The target is a transcriptional regulator from Corynebacterium, possibly just one domain of it: MKHADWFSELPSSPSIRAASKKTGIQVTTLARQLNRGTIPAENVIKLCQAYGKSPITGLIETGYISPQNFQKSDIIVYALQNATNQQIANEFTRRLGTD

The starting antibody Fv has a heavy chain (HC) and a light chain (LC), each numbered sequentially: VH: QVQLVQSGAEVKKPGASVKVSCKASGYTDDIATVNWMRQAPGQGLEWMGWIFIIFSETTYADKFQGRVTFTLDTSISTAYMELSRLRSDDTAVYYCARWWEPSENQPPQNIWGQGTLVTVSS VL: DVVMTQSPLSLPVTLGQPASISCRSSQSLLDSGGGSQLHWYLQKPGQSPQLLIYEASNRYSGVPDRFSGSGSGTDFTLKISRVEAEDVGVYYCMQSNYLPLTFGQGTKLEIK

A model of the two together, with the target as the first chain:
């Protein structure tokens, strides 16, 4: 996905100015990155965190993480070790049906 | 291969408004900005602001805030700059420019219109 | 606003001789990615400005290699190794790191 399109699809569809204020990324820096068509992974993460979007999802959508190259074993172990009981239960429920 | 063609010279009286057009040929649905600059006779360049094409998001230099408006008509690939409440010191050549920032796979592109002389005189 | 100060403002040069133009900014032009957001333009007589050097040291497409840029942070230099007649015009530095974007005053290069 082109990064400018990805930015436009962020929750609430923020302006460049609003996103700059919320993330602390200088407006000229963010405008420049959007103009060149590439937002650095660090700033993809900041944008996701500012707008309530999963950084992992954002990095996959912007092409920094490939789902096929995703090393499941280490990520799965880490996620399970750090997940709350409710998070584990929610994922289990999702797999058993739609929600 | 984008070219920018601006509207012709204009003579205005103080207090009037002027609207300068900037028509692009070629591909125009990209992520570029349209910048507006002016140059008073014998003087240097002054940035007035920009409009980010894909978002139609404008930024105006504080000096022009409240007097200038940038607009786009994407159906005819044309950007507009309107400056109101003209004064004699607004006499200048006005430029539009489209800038693409450098990326890993593409060199920058930096394309200017030919300029539009606006003369404000009593 | 970031003030861009050019020196000299008038630069008469003999054909074939080197020329050097200085640009100083009132604030650092280093972006978070480490590049300097300083650009050099030439405005030939009767023409629109044209980009020569972007990000302090990169030549724009079609610009002869006798043009070079250097510097980082606040102090920048444009050099022309051998001035040709087609190099006549006004040279501007411009910063794109802070809003508003700002230009230096210009350096008028003339052939003696």
């Amino acid at each position: 996905m082109k990064h400018a399109d990805w930015f436009s699809e962020l929750p609430s569809s923020p302006s460049i100015r609003a996103a700059s204020k919320k993330t602390g990324i200088q407006v000229t820096t963010l405008a420049r990155q959007l103009n060149r068509g590439t937002i650095p992974a660090e700033n993809v993460i900041k944008l996701c965190q500012a707008y309530g979007k999963s950084p992992i999802t954002g990095l996959i959508e912007t092409g920094y993480i490939s789902p096929q190259n995703f090393q499941k074993s280490d990520i799965i172990v880490y996620a399970l070790q750090n997940a709350t009981n409710q998070q584990i239960a929610n994922e289990f429920t999702r797999r058993l049906g739609t929600d | 291969q984008v070219q920018l063609v601006q509207s012709g010279a204009e003579v205005k009286k103080p207090g009037a408004s002027v609207k300068v057009s900037c028509k692009a040929s070629g591909y125009t649905d990209d992520i570029a900005t349209v910048n507006w600059m002016r140059q008073a006779p014998g003087q240097g360049l002054e940035w007035m602001g920009w409009i980010f094409i894909i978002f139609s998001e404008t930024t105006y230099a504080d000096k022009f805030q409240g007097r200038v408006t940038f607009t786009l008509d994407t159906s005819i690939s044309t950007a507009y700059m309107e400056l109101s409440r003209l004064r004699s010191d607004d006499t200048a050549v006005y430029y539009c420019a489209r800038w693409w920032e450098p990326s890993e796979n593409q060199p920058p592109q930096n394309i200017w219109g030919q300029g539009t002389l606006v003369t404000v005189s009593s | 606003d970031v003030v861009m100060t050019q020196s000299p403002l008038s630069l008469p040069v003999t054909l074939g001789q080197p020329a050097s133009i200085s640009c100083r900014s009132s604030q650092s032009l280093l972006d978070s990615g480490g590049g300097s957001q300083l650009h050099w333009y030439l405005q030939k007589p009767g023409q629109s400005p044209q980009l020569l050097i972007y990000e302090a040291s990169n030549r724009y497409s079609g610009v002869p290699d006798r043009f070079s840029g250097s510097g980082s942070g606040t102090d920048f230099t444009l050099k022309i190794s051998r001035v040709e007649a087609e190099d006549v015009g006004v040279y501007y530095c411009m910063q794109s790191n802070y809003l508003p974007l700002t230009f230096g005053q210009g350096t008028k290069l003339e052939i003696k």

Every structure and outcome here is a computed prediction, and none is a laboratory measurement.

Would HC Ser103→Asp, which replaces a CDR-H3 serine that only grazes target Arg36, hurt the binder's grip? Yes, it is predicted to weaken binding, and the starting sequence remains the working design. The mutant has no reliable modelled pose. An acid near an arginine looks attractive on paper, so the contacts leave this loss unexplained.

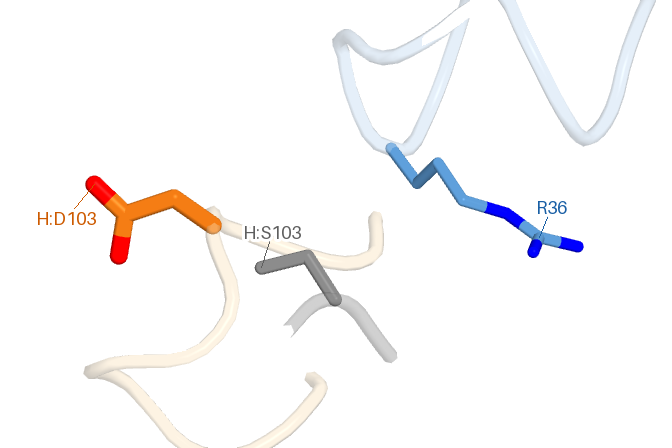
HC Ser103→Asp is overlaid on the earlier pose beside target Arg36, with the old side chain gray, the new one orange and the target blue. Only one of the repeated predictions is pictured each time, with dashes for its possible hydrogen bonds; the description keeps to bonds found in a majority of the models.

In CDR-H2, HC Phe52 rests against target Ile16, Ala31, Leu34 and Asn35, while HC Glu57 lies against target Ser15 and Ile16 and hydrogen-bonds to the backbone of Ile16 and Arg17. Does HC Phe52→Ile + HC Glu57→Thr bind more tightly or more loosely than the working design? Far more loosely, the prediction says, with no dependable pose. Shortening both side chains plausibly costs nonpolar packing and hydrogen bonds, though this mutant cannot separate the two effects.

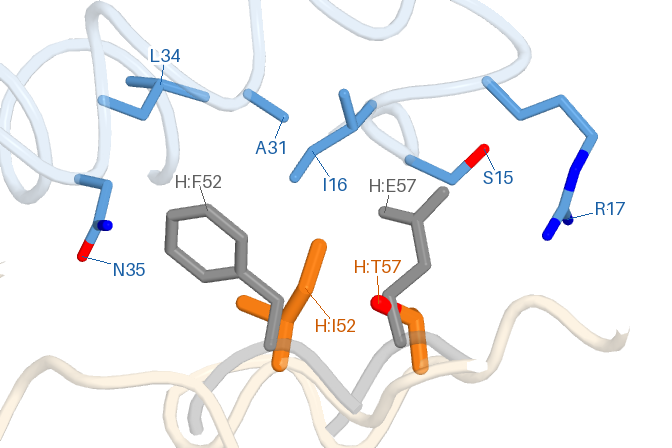
HC Phe52→Ile + HC Glu57→Thr is overlaid on the earlier pose among target Ser15, Ile16, Arg17, Ala31, Leu34 and Asn35.

HC Glu101 in CDR-H3 sits against target Arg32, Asn35 and Arg36. What is the verdict on HC Glu101→Gln? It is predicted to be detrimental, and the binder's placement becomes uncertain. Glutamine keeps the size but drops the charge, which suggests that a negative charge between the two arginines matters.

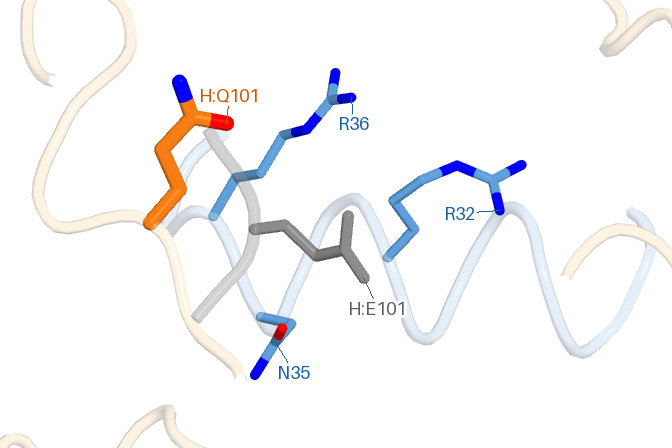
HC Glu101→Gln is shown with target Arg32, Asn35 and Arg36.

HC Trp99 in CDR-H3 hydrogen-bonds through its backbone to target Asn35. Does HC Trp99→Phe tighten or loosen the modelled complex? Neither; it fares about the same, and the working design keeps tryptophan. Phenylalanine retains the bond, and the backbone of HC Glu101 gains one to the same asparagine. A main-chain contact can presumably survive an exchange of aromatic rings.

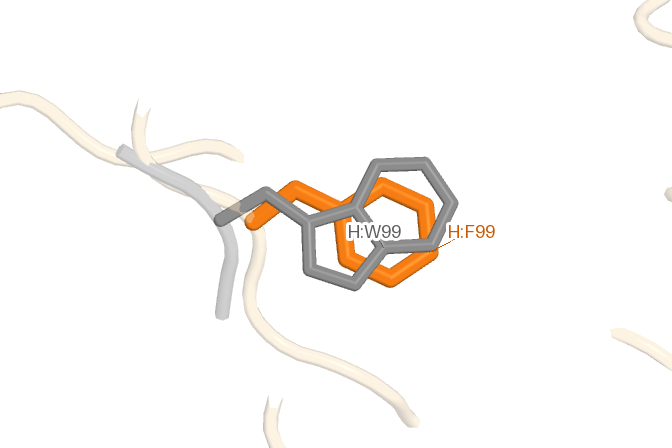
HC Trp99→Phe is shown with no target residue near enough to draw.

If HC Glu57→Leu + HC Ser103→Glu replaces both the glutamate that bonds to the backbone of target Ile16 and Arg17 and the serine beside target Arg36, does binding go down? Yes, predicted binding drops sharply, and no trustworthy pose emerges. Leucine's side chain cannot form hydrogen bonds, a likely cost, but the new acid in CDR-H3 may contribute too.

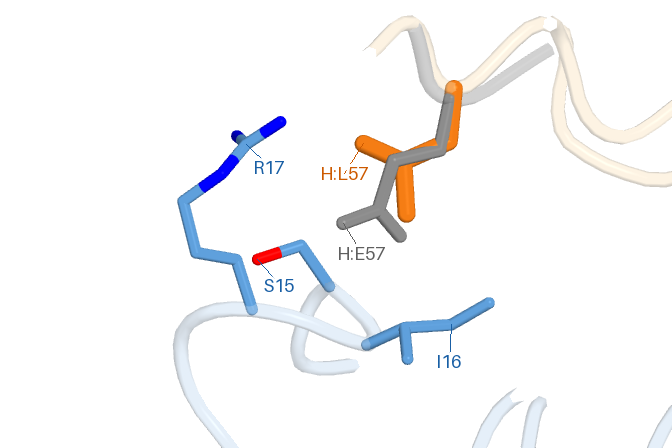
HC Glu57→Leu is overlaid on the earlier pose near target Ser15, Ile16 and Arg17.

HC Glu57→Tyr + HC Trp99→Met changes that same glutamate and the tryptophan whose backbone bonds to target Asn35. Does the binder then hold on more or less avidly? Much less avidly, by the prediction, and its position is unresolved. A bulky neutral ring probably stands in poorly for a carboxylate against the target backbone, although methionine's share of the loss is unknown.

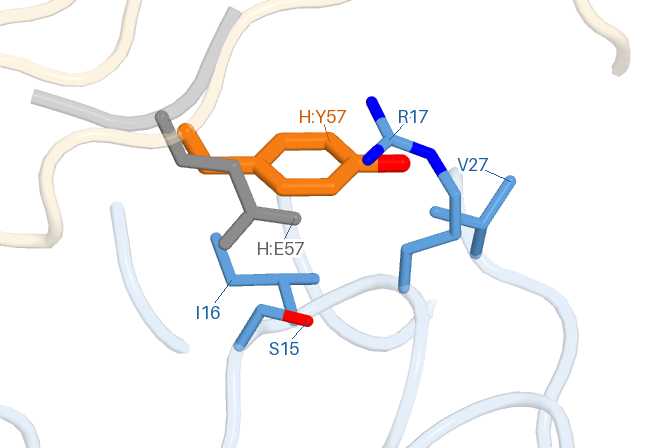
HC Glu57→Tyr is overlaid on the earlier pose with target Ser15, Ile16, Arg17 and Val27.

HC Pro102 in CDR-H3 just brushes target Arg36. Would HC Pro102→Gly hurt the binder's grip? No, it is predicted to improve it, and glycine enters the working design. The glycine itself still only skims that arginine, but HC Trp100 gains a hydrogen bond to the backbone of target Asn35, the backbone of HC Glu101 bonds to the same residue, and LC Tyr98 settles against target Gln26. Removing proline's rigid ring may let the loop seat its other residues better.

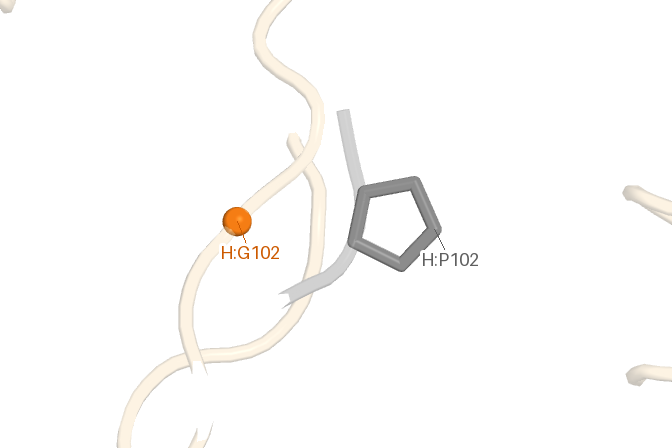
HC Pro102→Gly is shown with the old binder overlaid on the new pose and no target residue within drawing range.

In CDR-L3, the backbone of LC Ser96 hydrogen-bonds to target Arg32, and LC Leu99 leans on target Val27 and Thr28. Does LC Ser96→Asp + LC Leu99→His bind more tightly or more loosely than the working design? Far more loosely in the model, which cannot place the mutant reliably. Histidine may suit the valine's nonpolar surface poorly, or aspartate may disturb the loop; neither is tested alone.

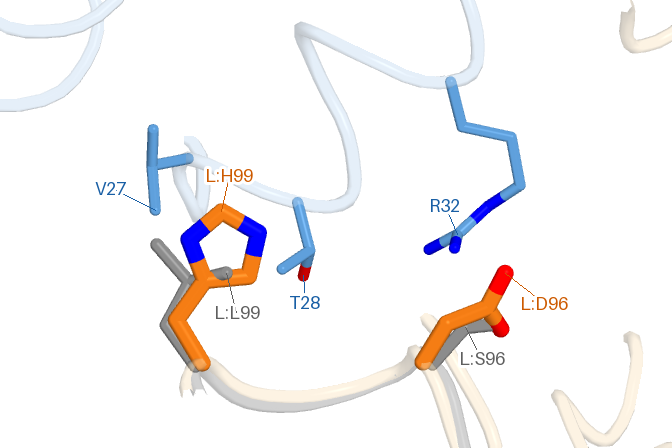
LC Ser96→Asp + LC Leu99→His is overlaid on the earlier pose beside target Val27, Thr28 and Arg32.

In the working design, HC Ile31 in CDR-H1 makes only glancing contact with target Ala4 and Leu34 through Gly37, and LC Gly33 in CDR-L1 has no consistent partner. What is the verdict on HC Ile31→Leu + LC Gly33→Asp? It is predicted to be beneficial, and both substitutions are carried forward. The leucine fits against target Asn35, and the aspartate hydrogen-bonds to target Gln33. Two loosely engaged positions acquire definite contacts, and either or both could account for the gain.

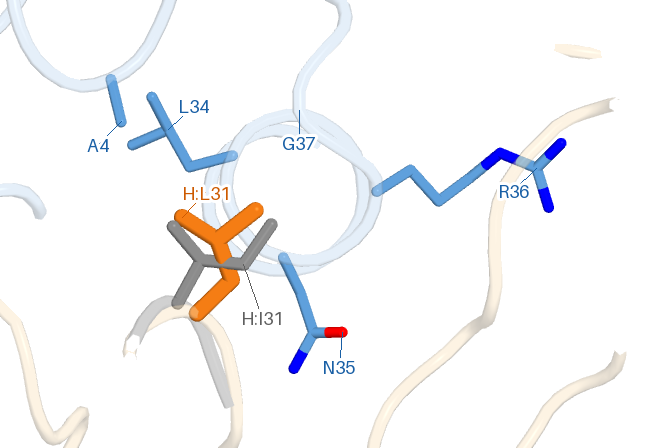
HC Ile31→Leu is shown with target Ala4, Leu34, Asn35, Arg36 and Gly37.

In CDR-L1, LC Ser32 lightly touches target Thr29, while LC Gln37 lies against target Arg32 and hydrogen-bonds to it. Does LC Ser32→Leu + LC Gln37→Trp tighten or loosen the modelled complex? It loosens it greatly. Tryptophan still meets the arginine but without the hydrogen bond, and leucine finds no lasting contact. The hydrogen bonds from LC Asp31 to target Thr29 and from the LC Asn97 backbone to target Gln26 also vanish, suggesting that the added bulk upsets a closely fitted polar network.

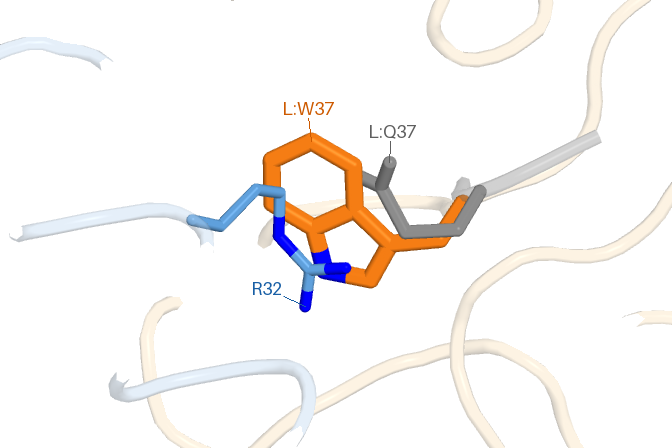
LC Gln37→Trp is shown beside target Arg32.

If LC Gln37→Asp puts an acid in place of that hydrogen-bonding partner of target Arg32, does binding go down? Yes, it is predicted to drop. The new aspartate and LC Asp33 both form salt bridges with the arginine, and LC Asp31 presses against it. However, LC Asp31 loses its hydrogen bond to target Thr29, and the LC Ser96 backbone loses its bond to target Arg32. Extra charge pairing apparently fails to repay the disturbed hydrogen bonds.

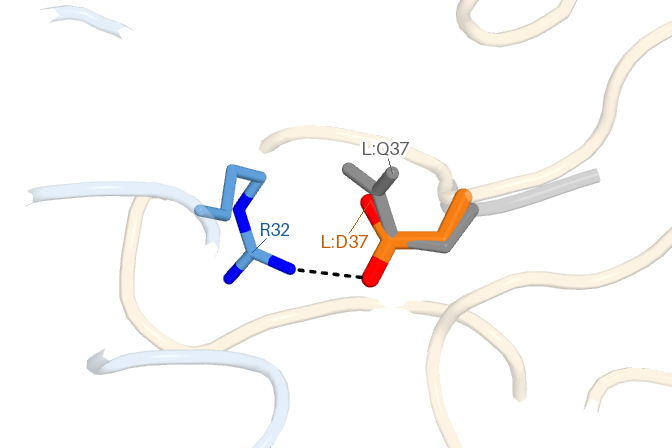
LC Gln37→Asp is shown beside target Arg32.

HC Glu57 holds the backbone of target Ile16 and Arg17, while LC Asp31 hydrogen-bonds to target Thr29 and forms a salt bridge with target Arg32. After HC Glu57→Val + LC Asp31→Trp, is binding more or less avid? Much less avid, it seems from the prediction, which offers no credible pose. Both acids give way to hydrophobic residues, probably removing polar anchors from two parts of the interface at once.

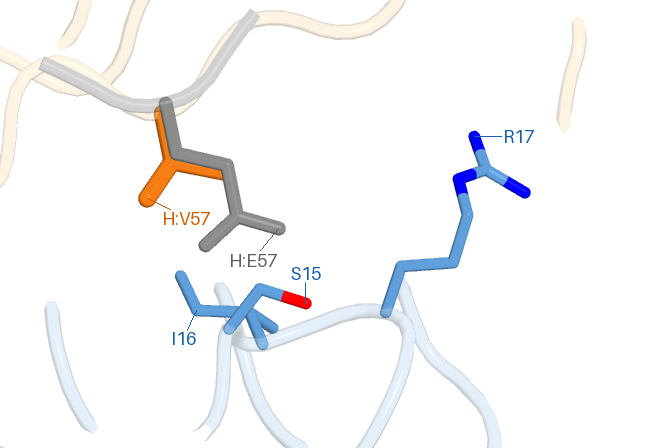
HC Glu57→Val is overlaid on the earlier pose near target Ser15, Ile16 and Arg17.

Would the conservative HC Glu57→Asp, which keeps an acid facing target Ser15, Ile16 and Arg17, hurt the binder's grip? Yes, it is expected to weaken binding. Aspartate preserves the packing and the hydrogen bond to the backbone of target Ile16 but loses the bond to target Arg17. Since the charge is unchanged, the reach of glutamate's extra methylene appears to matter.

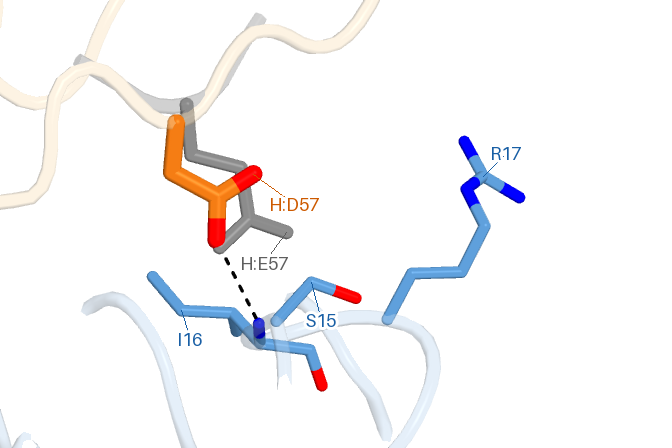
HC Glu57→Asp is shown with target Ser15, Ile16 and Arg17.

With HC Glu57→Thr alone replacing that backbone-binding glutamate, does the mutant bind more tightly or more loosely than the working design? Far more loosely, as computed, and without a settled pose. Threonine offers neither the length nor the charge, which may be why it fares worse than aspartate. This also fits the large losses in every double mutant that removes the glutamate.

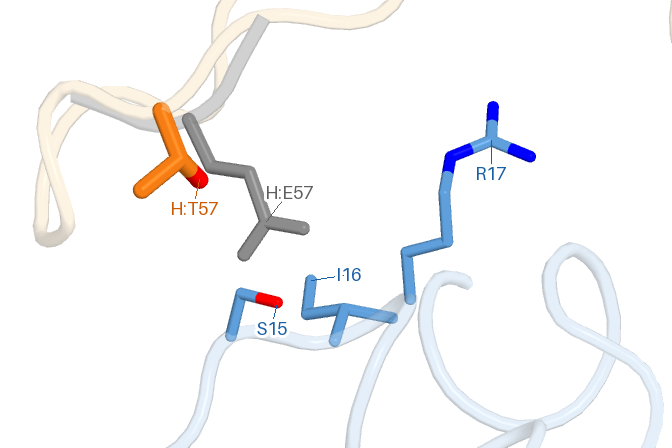
HC Glu57→Thr is shown with target Ser15, Ile16 and Arg17.

What is the verdict on LC Gln37→Leu, which trades the amide bonded to target Arg32 for a nonpolar side chain of similar size? It is predicted to be detrimental. Leucine stays against the arginine but cannot hydrogen-bond to it. Also lost are the hydrogen bonds from LC Asp31 to target Thr29, LC Asp33 to target Gln33 and the LC Ser96 backbone to target Arg32. Taken with the tryptophan and aspartate mutants, this suggests that glutamine helps organize the surrounding polar contacts.

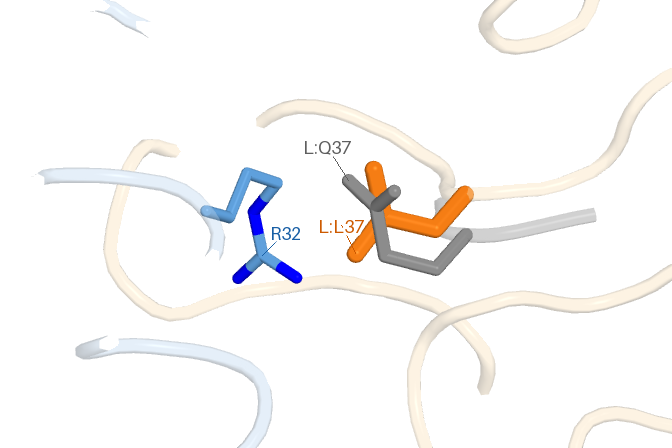
LC Gln37→Leu is shown beside target Arg32.

HC Trp100 in CDR-H3 rests on target Asn35 and hydrogen-bonds to its backbone. Does HC Trp100→Asn tighten or loosen the modelled complex? Neither; binding looks about the same, and the working design stays as it is. Asparagine keeps only a faint contact with that residue, so the large ring seems to bring little net benefit.

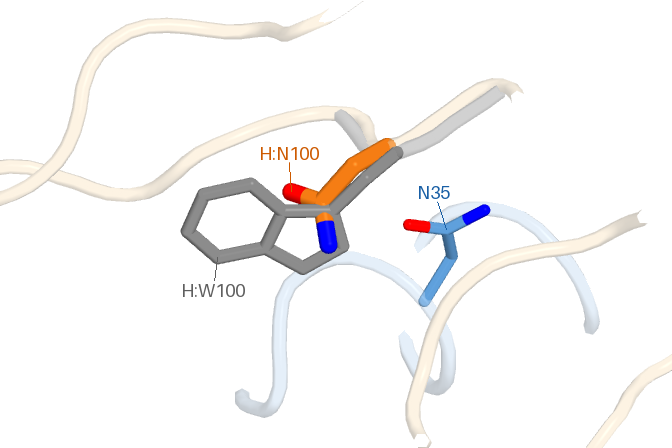
HC Trp100→Asn is shown beside target Asn35.

If HC Trp100→Lys instead replaces the ring lying on target Asn35, does binding go down? No, predicted binding goes up, and lysine joins the working design. It keeps the hydrogen bond to the asparagine's backbone while giving up the packing. A long, flexible donor may reach the carbonyl more comfortably than bulky tryptophan or short asparagine, though the contacts alone do not explain the gain.

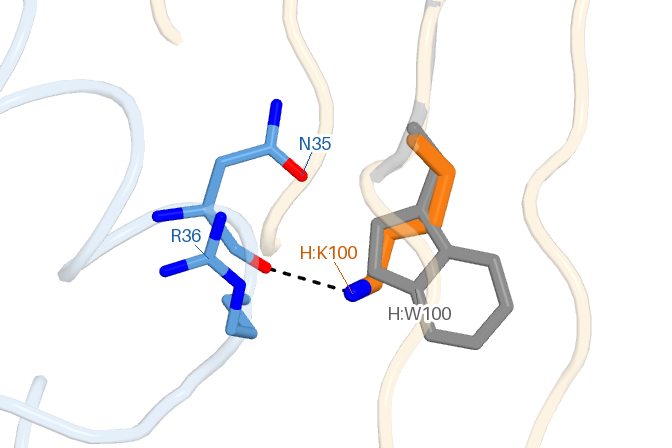
HC Trp100→Lys is shown with target Asn35 and Arg36.

The best design overall carries HC Ile31→Leu + HC Trp100→Lys + HC Pro102→Gly + LC Gly33→Asp, has a confidently modelled interface and is predicted to bind far better than the start: VH: QVQLVQSGAEVKKPGASVKVSCKASGYTDDLATVNWMRQAPGQGLEWMGWIFIIFSETTYADKFQGRVTFTLDTSISTAYMELSRLRSDDTAVYYCARWKEGSENQPPQNIWGQGTLVTVSS VL: DVVMTQSPLSLPVTLGQPASISCRSSQSLLDSDGGSQLHWYLQKPGQSPQLLIYEASNRYSGVPDRFSGSGSGTDFTLKISRVEAEDVGVYYCMQSNYLPLTFGQGTKLEIK

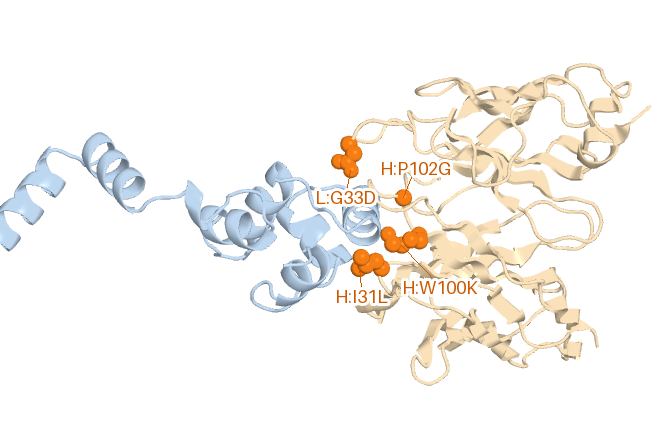
The final complex is shown with the target pale blue, the binder pale orange and the side chains that differ from the start as orange spheres.

The predictions favor a binder with closely fitted polar anchors around an aromatic patch. HC Glu57 needs both its length and its charge to meet the backbone of target Ile16 and Arg17, and in the final model it also forms a salt bridge with that arginine. Nearby, HC Trp50, Phe52 and Phe55 cover target Ala4, Phe7, Ile16, Ala31 and Leu34, while LC Leu99 covers target Val27 and Thr28. Large nonpolar side chains look suitable there, although no mutant tests one alone.

Along the target helix bearing Arg32 and Arg36, the models favor an acid at HC Glu101 and a neutral amide at LC Gln37. LC Asp31 and LC Asp33 pair with those two arginines respectively, though each is varied only in a double mutant. Around target Asn35, the preferred arrangement is a flexible HC Gly102 and a long hydrogen-bond donor at HC Lys100, with HC Leu31 alongside and either tryptophan or phenylalanine at HC position 99.

The predictions argue against shortening or neutralizing HC Glu57, removing the charge of HC Glu101, and putting hydrophobic residues into the light chain's network around target Arg32. They also caution against adding an acid merely because an arginine is near, since aspartate in place of either HC Ser103 or LC Gln37 weakens computed binding.